Biochemist: The target is a YlxR domain-containing protein: MSRQGKLERSGRTAPLRTCVGCRVRTVKSELLRTVVVEGAVVPDPRGRLPGRGASLHPSLRCLELAERRKAFPRAFRVEGPLELGALRVYLEGLDVG

The starting minibinder is: NKPTIYVWEEGDILEVLVLNVKEGIYMNARAKEVDGEIRIYVYILLKKDGYYRFGKHTVDIPKPKSLEKLIERTLEIQDKIMKLEVKKFEKLLQ

In silico complex, binder last:
Amino acid sequence: MSRQGKLERSGRTAPLRTCVGCRVRTVKSELLRTVVVEGAVVPDPRGRLPGRGASLHPSLRCLELAERRKAFPRAFRVEGPLELGALRVYLEGLDVG
Amino acid sequence: NKPTIYVWEEGDILEVLVLNVKEGIYMNARAKEVDGEIRIYVYILLKKDGYYRFGKHTVDIPKPKSLEKLIERTLEIQDKIMKLEVKKFEKLLQ
Repeated sequence: MSRQGKLERSGRTAPLRTCVGCRVRTVKSELLRTVVVEGAVVPDPRGRLPGRGASLHPSLRCLELAERRKAFPRAFRVEGPLELGALRVYLEGLDVG
Repeated sequence: NKPTIYVWEEGDILEVLVLNVKEGIYMNARAKEVDGEIRIYVYILLKKDGYYRFGKHTVDIPKPKSLEKLIERTLEIQDKIMKLEVKKFEKLLQ
């Protein structure tokens, strides 16, 4: 009795990224891309802003973890503190929708 | 010293992020339709001289005729809220 099957063609897997706050690796679509603009970390929900990106779960908890761990300067390879105010106000608004 | 403005629309929600890093002003507005009107939620953070002030505001407006008018109206509301909150923050800094 012969047995045959079809080889799975999987050339596309969902890209994974690590949240800089909690350090959990997950699918890119579950994370918020952020970039640096003039010393500030800016949310980039459409993924269209230029530059090096850092990924964060879109939650205040992960923002606080990233701030405590000084994760953004490390992820962006810059010295000195970065302003997080834009990211803070963006995340505060997400739970209203 | 002009603010930087980011605008994007996701589903039925408009978001307008306004920031002026040099002045320590950060605002995000989310506008959505509620009961035939537009409800605009504004979150503002002011930072200066080691102090901060955070504010939450909600404004209901009649539904504008277009997306372009909604963006214009949202920015006007953010500007009014910013001016109010800056005055309060300046008193804190005295």

Structural biologist: All structures here are computed, and every verdict on binding is a prediction from a modelled interface, not a measurement.

Biochemist: Binder Y6, on the first strand, rests against target V42 and L49. True or false: Y6L is predicted to favor binding.

Structural biologist: True, and this mutant becomes the parent. Leucine keeps only target V42, which binder L17 and L19 now reach too, while binder E10 gains a hydrogen bond to target Y90. A smaller side chain may let the sheet settle closer.

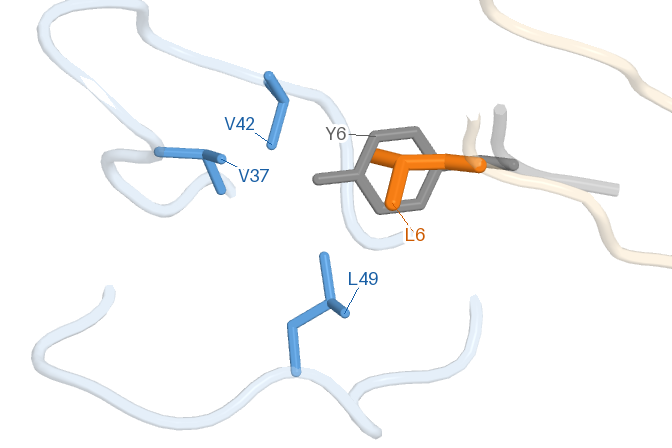
Y6L beside target V37, V42 and L49, with the old side chain gray, the new one orange and target residues blue. Dashes in these pictures mark polar contacts in a single prediction; the text goes by what most predictions agree on, which may be fewer bonds.

Biochemist: Binder T4 grazes target V37 and E38, and W8 lies against target P43, P45, R46 and Y90. Can T4K+W8T out-bind the parent in the model?

Structural biologist: No, it falls far short. The lysine forms a salt bridge with target E38, but threonine only skims P45 and R46, and binder E10 loses its hydrogen bond. I suspect the missing indole ring, though the edits come together.

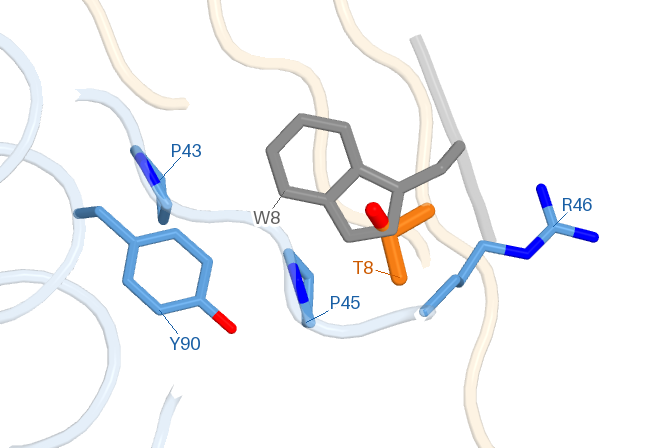
W8T with target P43, P45, R46 and Y90.

Biochemist: Binder Y26 hydrogen-bonds to target E83 and covers G85, A86 and V89; binder K47 makes a salt bridge to that same glutamate. Does predicted binding get worse or better with Y26F+K47A?

Structural biologist: Most likely neither, so the parent stays. Phenylalanine touches the same residues, alanine has no stable contact, and binder R30 leaves target L94. The polar links to target E83 seem dispensable, perhaps because water competes for them.

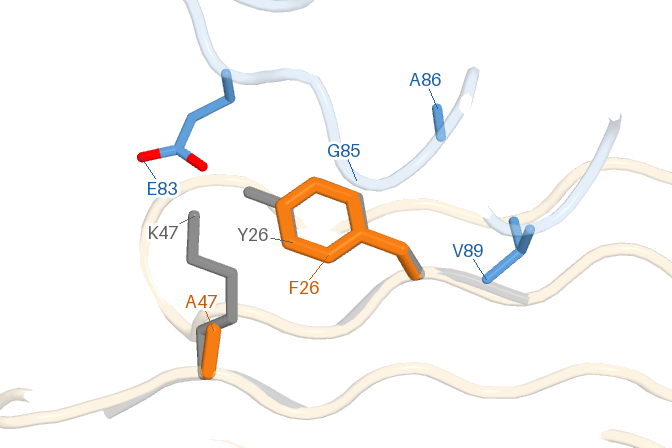
Y26F+K47A with target E83, G85, A86 and V89.

Biochemist: V21Y+Y26T replaces that same tyrosine along with binder V21, a loop residue touching target E83. Is it expected to weaken binding?

Structural biologist: Yes, greatly. The new tyrosine still meets target E83, but threonine holds only G85 and A86, and binder L19 slips off target V42. Threonine is probably too small to cover this stretch of helix, although the loop edit may also hurt.

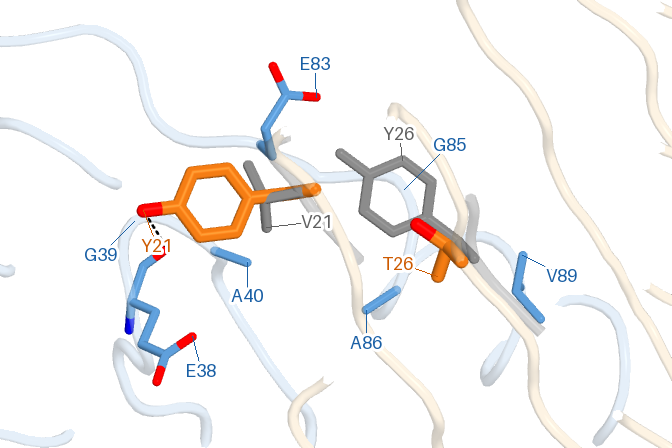
V21Y+Y26T with target E38, G39, A40, E83, G85, A86 and V89.

Biochemist: On the third strand, binder R30 lies along target G93 and L94 and hydrogen-bonds to the G93 backbone. Should I expect R30T to leave binding intact, or change it?

Structural biologist: Expect a change for the worse. Threonine hardly reaches target G93, and the bond from binder E10 to target Y90 goes. Arginine's length plausibly matters for delivering a hydrogen-bond donor to the end of the target helix.

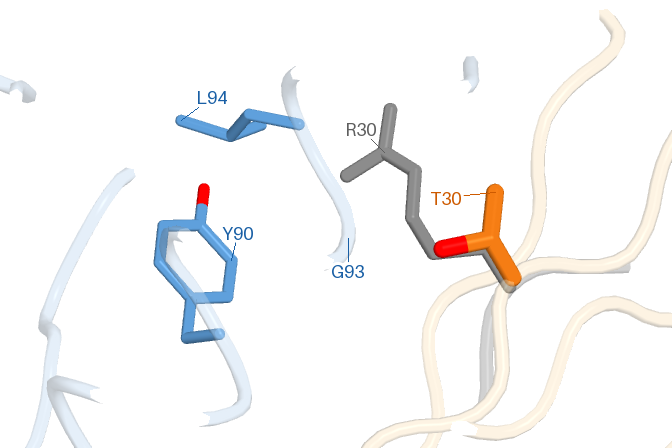
R30T with target Y90, G93 and L94.

Biochemist: Binder Y43, on the fourth strand, contacts target E92, G93 and V96, while binder Y26 still spans target E83 and the start of the helix. True or false: Y26F+Y43F would favor modelled binding.

Structural biologist: True, and it is the new parent. Both rings keep their neighbors, minus the hydrogen bond; binder F43 adds target V89, and binder K47 settles against target E83. Without hydroxyls, the rings may be cheaper to bury, but neither edit is tested alone.

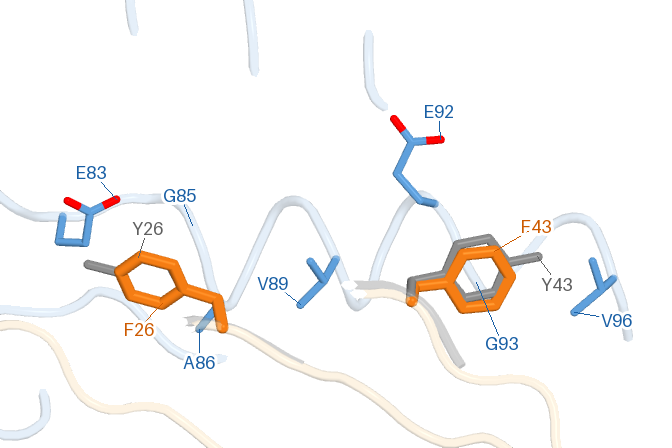
Y26F+Y43F with target E83, G85, A86, V89, E92, G93 and V96.

Biochemist: Binder L17, on the second strand, nestles among target V42, P43 and A86, and F26 covers target E83, G85, A86 and V89. Can L17M+F26W beat the parent's predicted binding?

Structural biologist: No, it trails by a wide margin. Methionine loses target V42. Tryptophan keeps the old partners, but binder L45 and K47 no longer press against target G85 and E83, respectively. The larger ring may prop the surfaces apart, or methionine may fit poorly.

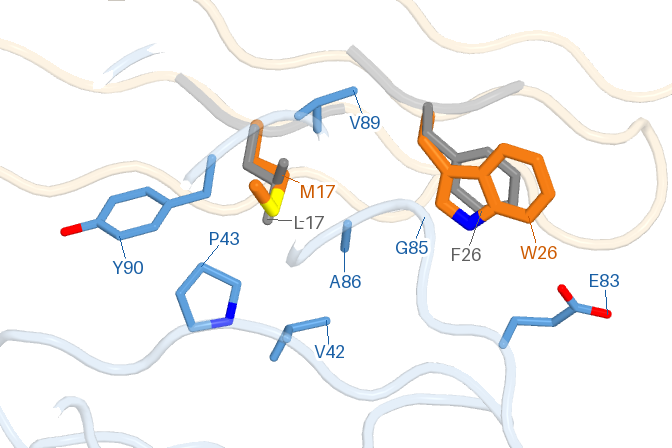
L17M+F26W with target V42, P43, E83, G85, A86, V89 and Y90.

Biochemist: L17E alone replaces that leucine between target V42, P43 and A86. Is computed binding worse or better?

Structural biologist: Worse, most likely. Glutamate keeps target P43 and A86 but, like methionine, misses V42, even as binder L6 picks up target L49. This nonpolar patch probably prefers leucine's branched shape, and burying a charge is generally costly.

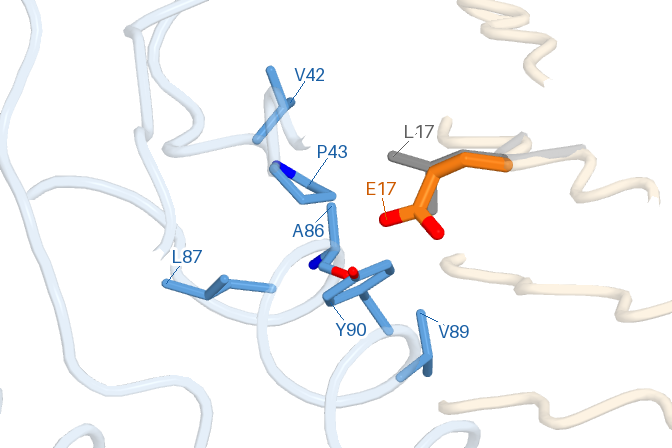
L17E with target V42, P43, A86, L87, V89 and Y90.

Biochemist: Binder K47 leans on target E83 and pairs with its charge. Does K47T weaken predicted binding?

Structural biologist: No, it looks unaffected, and the parent keeps its lysine. Threonine makes no lasting target contact, which again suggests that this salt bridge barely repays the cost of taking its charges out of water.

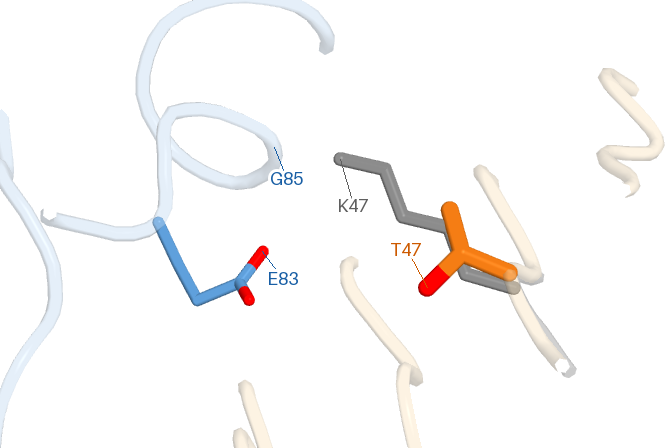
K47T with target E83 and G85.

Biochemist: Binder W8 spans target P43, P45, R46 and Y90. Should I expect binding to stay intact with W8V, or change?

Structural biologist: The prediction is a large change for the worse. Valine retains only target P45 and R46. Binder E10 loses target P45 and its bond to Y90, and binder R30 stops resting on target G93. Being hydrophobic is apparently not enough here: the broad ring seems needed to bridge the target's loop and helix.

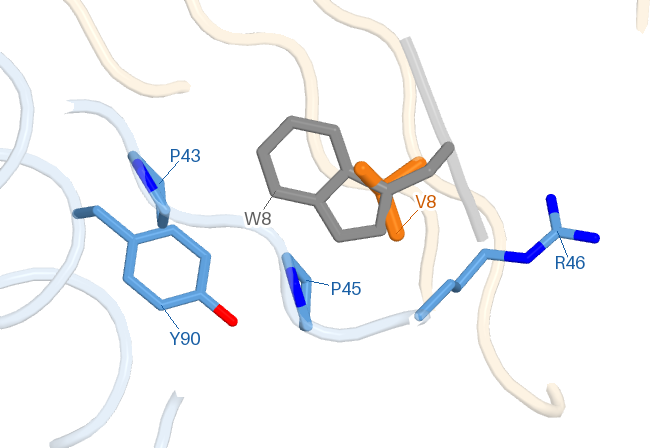
W8V with target P43, P45, R46 and Y90.

Biochemist: Binder E9 just brushes target R46, and N28, on the third strand, sits against target V89 and Y90. True or false: E9K+N28E is predicted to help binding.

Structural biologist: False; it is predicted to hurt badly. The mutant cannot be placed reliably on the target, so its contacts offer no explanation. A charge forced against the helix could be responsible, as could a lysine near target R46.

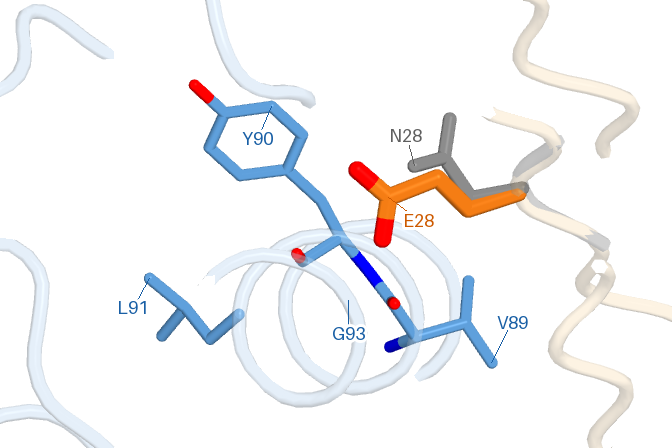
N28E, with the mutant laid onto the parent's pose, beside target V89, Y90, L91 and G93.

Biochemist: Binder L19 touches target V42 and A86, and Y41 touches target V96. Can L19V+Y41M be expected to out-bind the parent?

Structural biologist: No, it ties and is not carried forward. Valine keeps only target A86, and methionine finds no consistent partner. The lost contacts presumably contribute little.

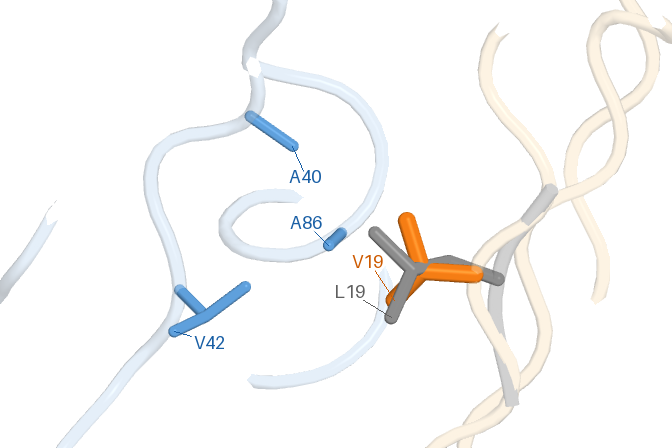
L19V with target A40, V42 and A86.

Biochemist: Binder T4 is at the fringe of target V37 and E38, and L19 still meets target V42 and A86. Does modelled binding get worse or better with T4F+L19F?

Structural biologist: Most likely neither, so the parent is unchanged. Binder F4 lies against target V37 and E38, and F19 adds target V37 and A40. The extra contacts do not explain a tie.

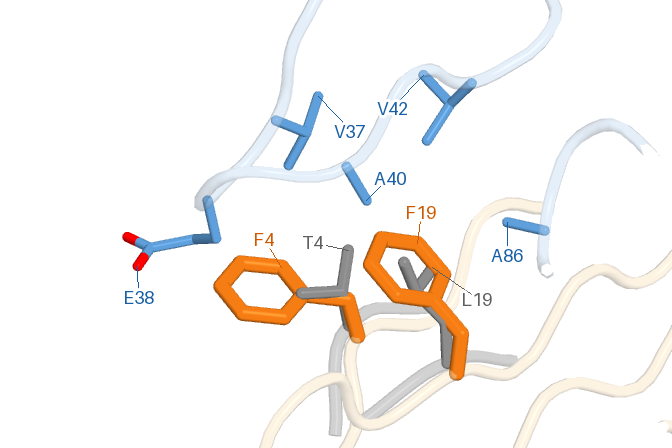
T4F+L19F with target V37, E38, A40, V42 and A86.

Biochemist: Binder V21 rests on target E83, while K56, on the fifth strand, scarcely meets target V96. Does V21K+K56L weaken binding in the model?

Structural biologist: Yes, by a lot. The new lysine touches target G39 and E83 without a salt bridge, the leucine has no regular contact, and binder L19 gains target A40. That leaves the cause unclear. Both mutants that enlarge binder V21 fare badly, hinting that this loop prefers a compact residue, but each carries another edit.

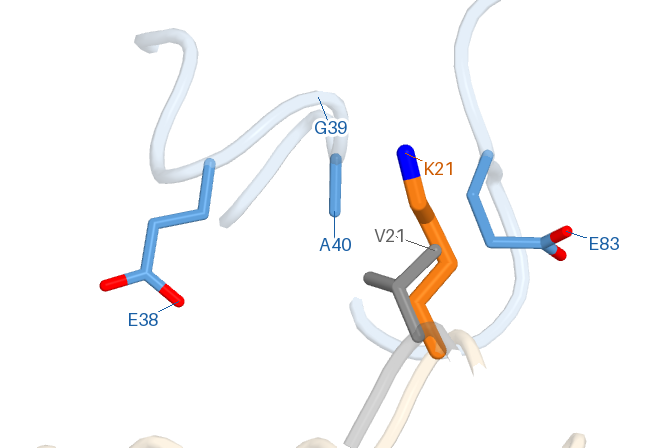
V21K with target E38, G39, A40 and E83.

Biochemist: Binder Y52, on the fifth strand, has no stable target contact, whereas L19 has target V42 and A86. Should I expect L19F+Y52E to leave binding intact, or change it?

Structural biologist: Expect a change for the better; this becomes the parent. Binder F19 again extends to target V37 and A40, binder E10 now rests against target Y90, and the new glutamate stays off the interface. The ring may fill the nonpolar patch better, but it only tied alongside T4F. Either T4F offset a gain or Y52E helps indirectly.

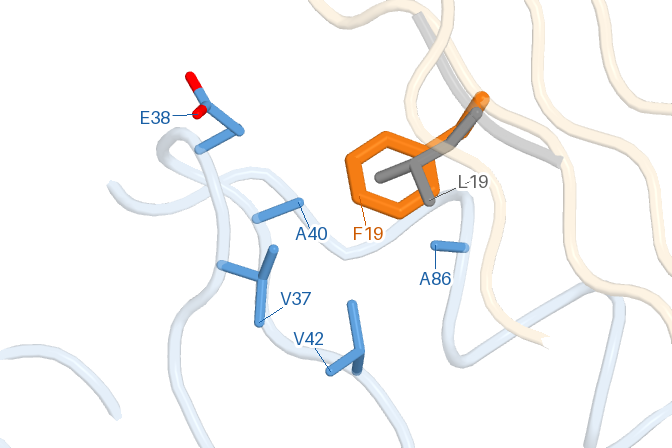
L19F with target V37, E38, A40, V42 and A86.

Biochemist: K69 and K87, on the binder's helix, make no persistent contact with the target. True or false: K69E+K87E would improve predicted binding.

Structural biologist: False; it looks unchanged, and the parent stands. Neither glutamate engages the target, so these charge reversals are probably too remote to matter.

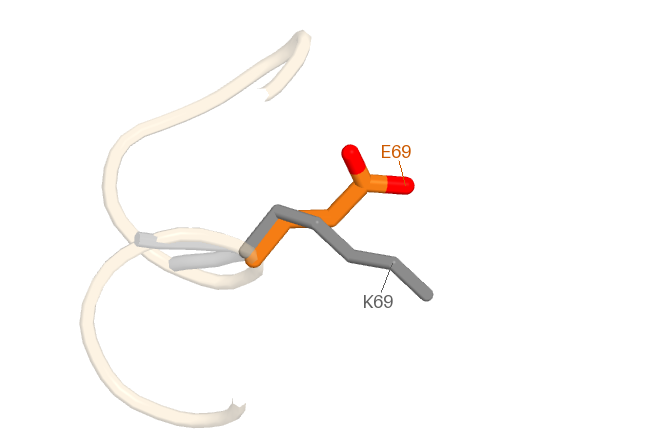
K69E, with no target residue close enough to be drawn.

Biochemist: Which design comes out best overall?

Structural biologist: The one carrying Y6L+L19F+Y26F+Y43F+Y52E. It is predicted to bind far better than the start, with a confidently modelled interface. Its sequence is: NKPTILVWEEGDILEVLVFNVKEGIFMNARAKEVDGEIRIYVFILLKKDGYERFGKHTVDIPKPKSLEKLIERTLEIQDKIMKLEVKKFEKLLQ

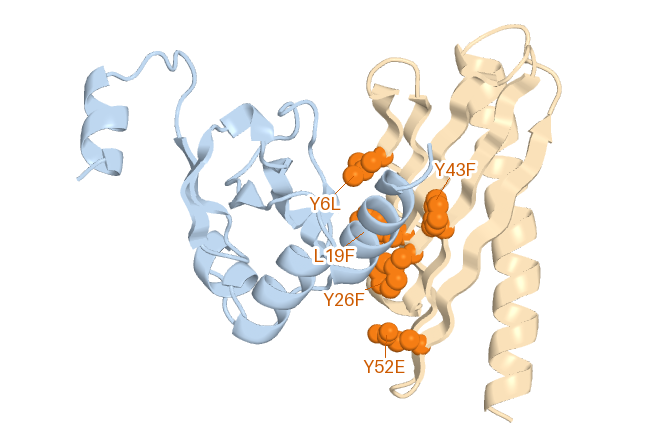
The whole final complex, with the target pale blue, the binder pale orange and side chains that differ from the start as orange spheres.

Biochemist: What does this target want from a binder?

Structural biologist: The predictions favor a largely nonpolar sheet face laid across the target's strands and its helix from G85 to L94. On the binder, that means a broad ring at W8, reaching from target P45 to Y90, and leucines at 6 and 17 around target V42. Phenylalanines suit binder positions 19, 26 and 43, though their support comes from paired edits. Binder R30 supplies a long donor to the target G93 backbone, and binder E10 bonds to target Y90.

They disfavor shrinking binder W8 or R30 and putting glutamate at 17. Less certainly, they argue against a much smaller or larger residue at 26, bulk at 21 and a charge at 28. The salt bridge to target E83 and the charges tried on the binder's helix appear to matter little.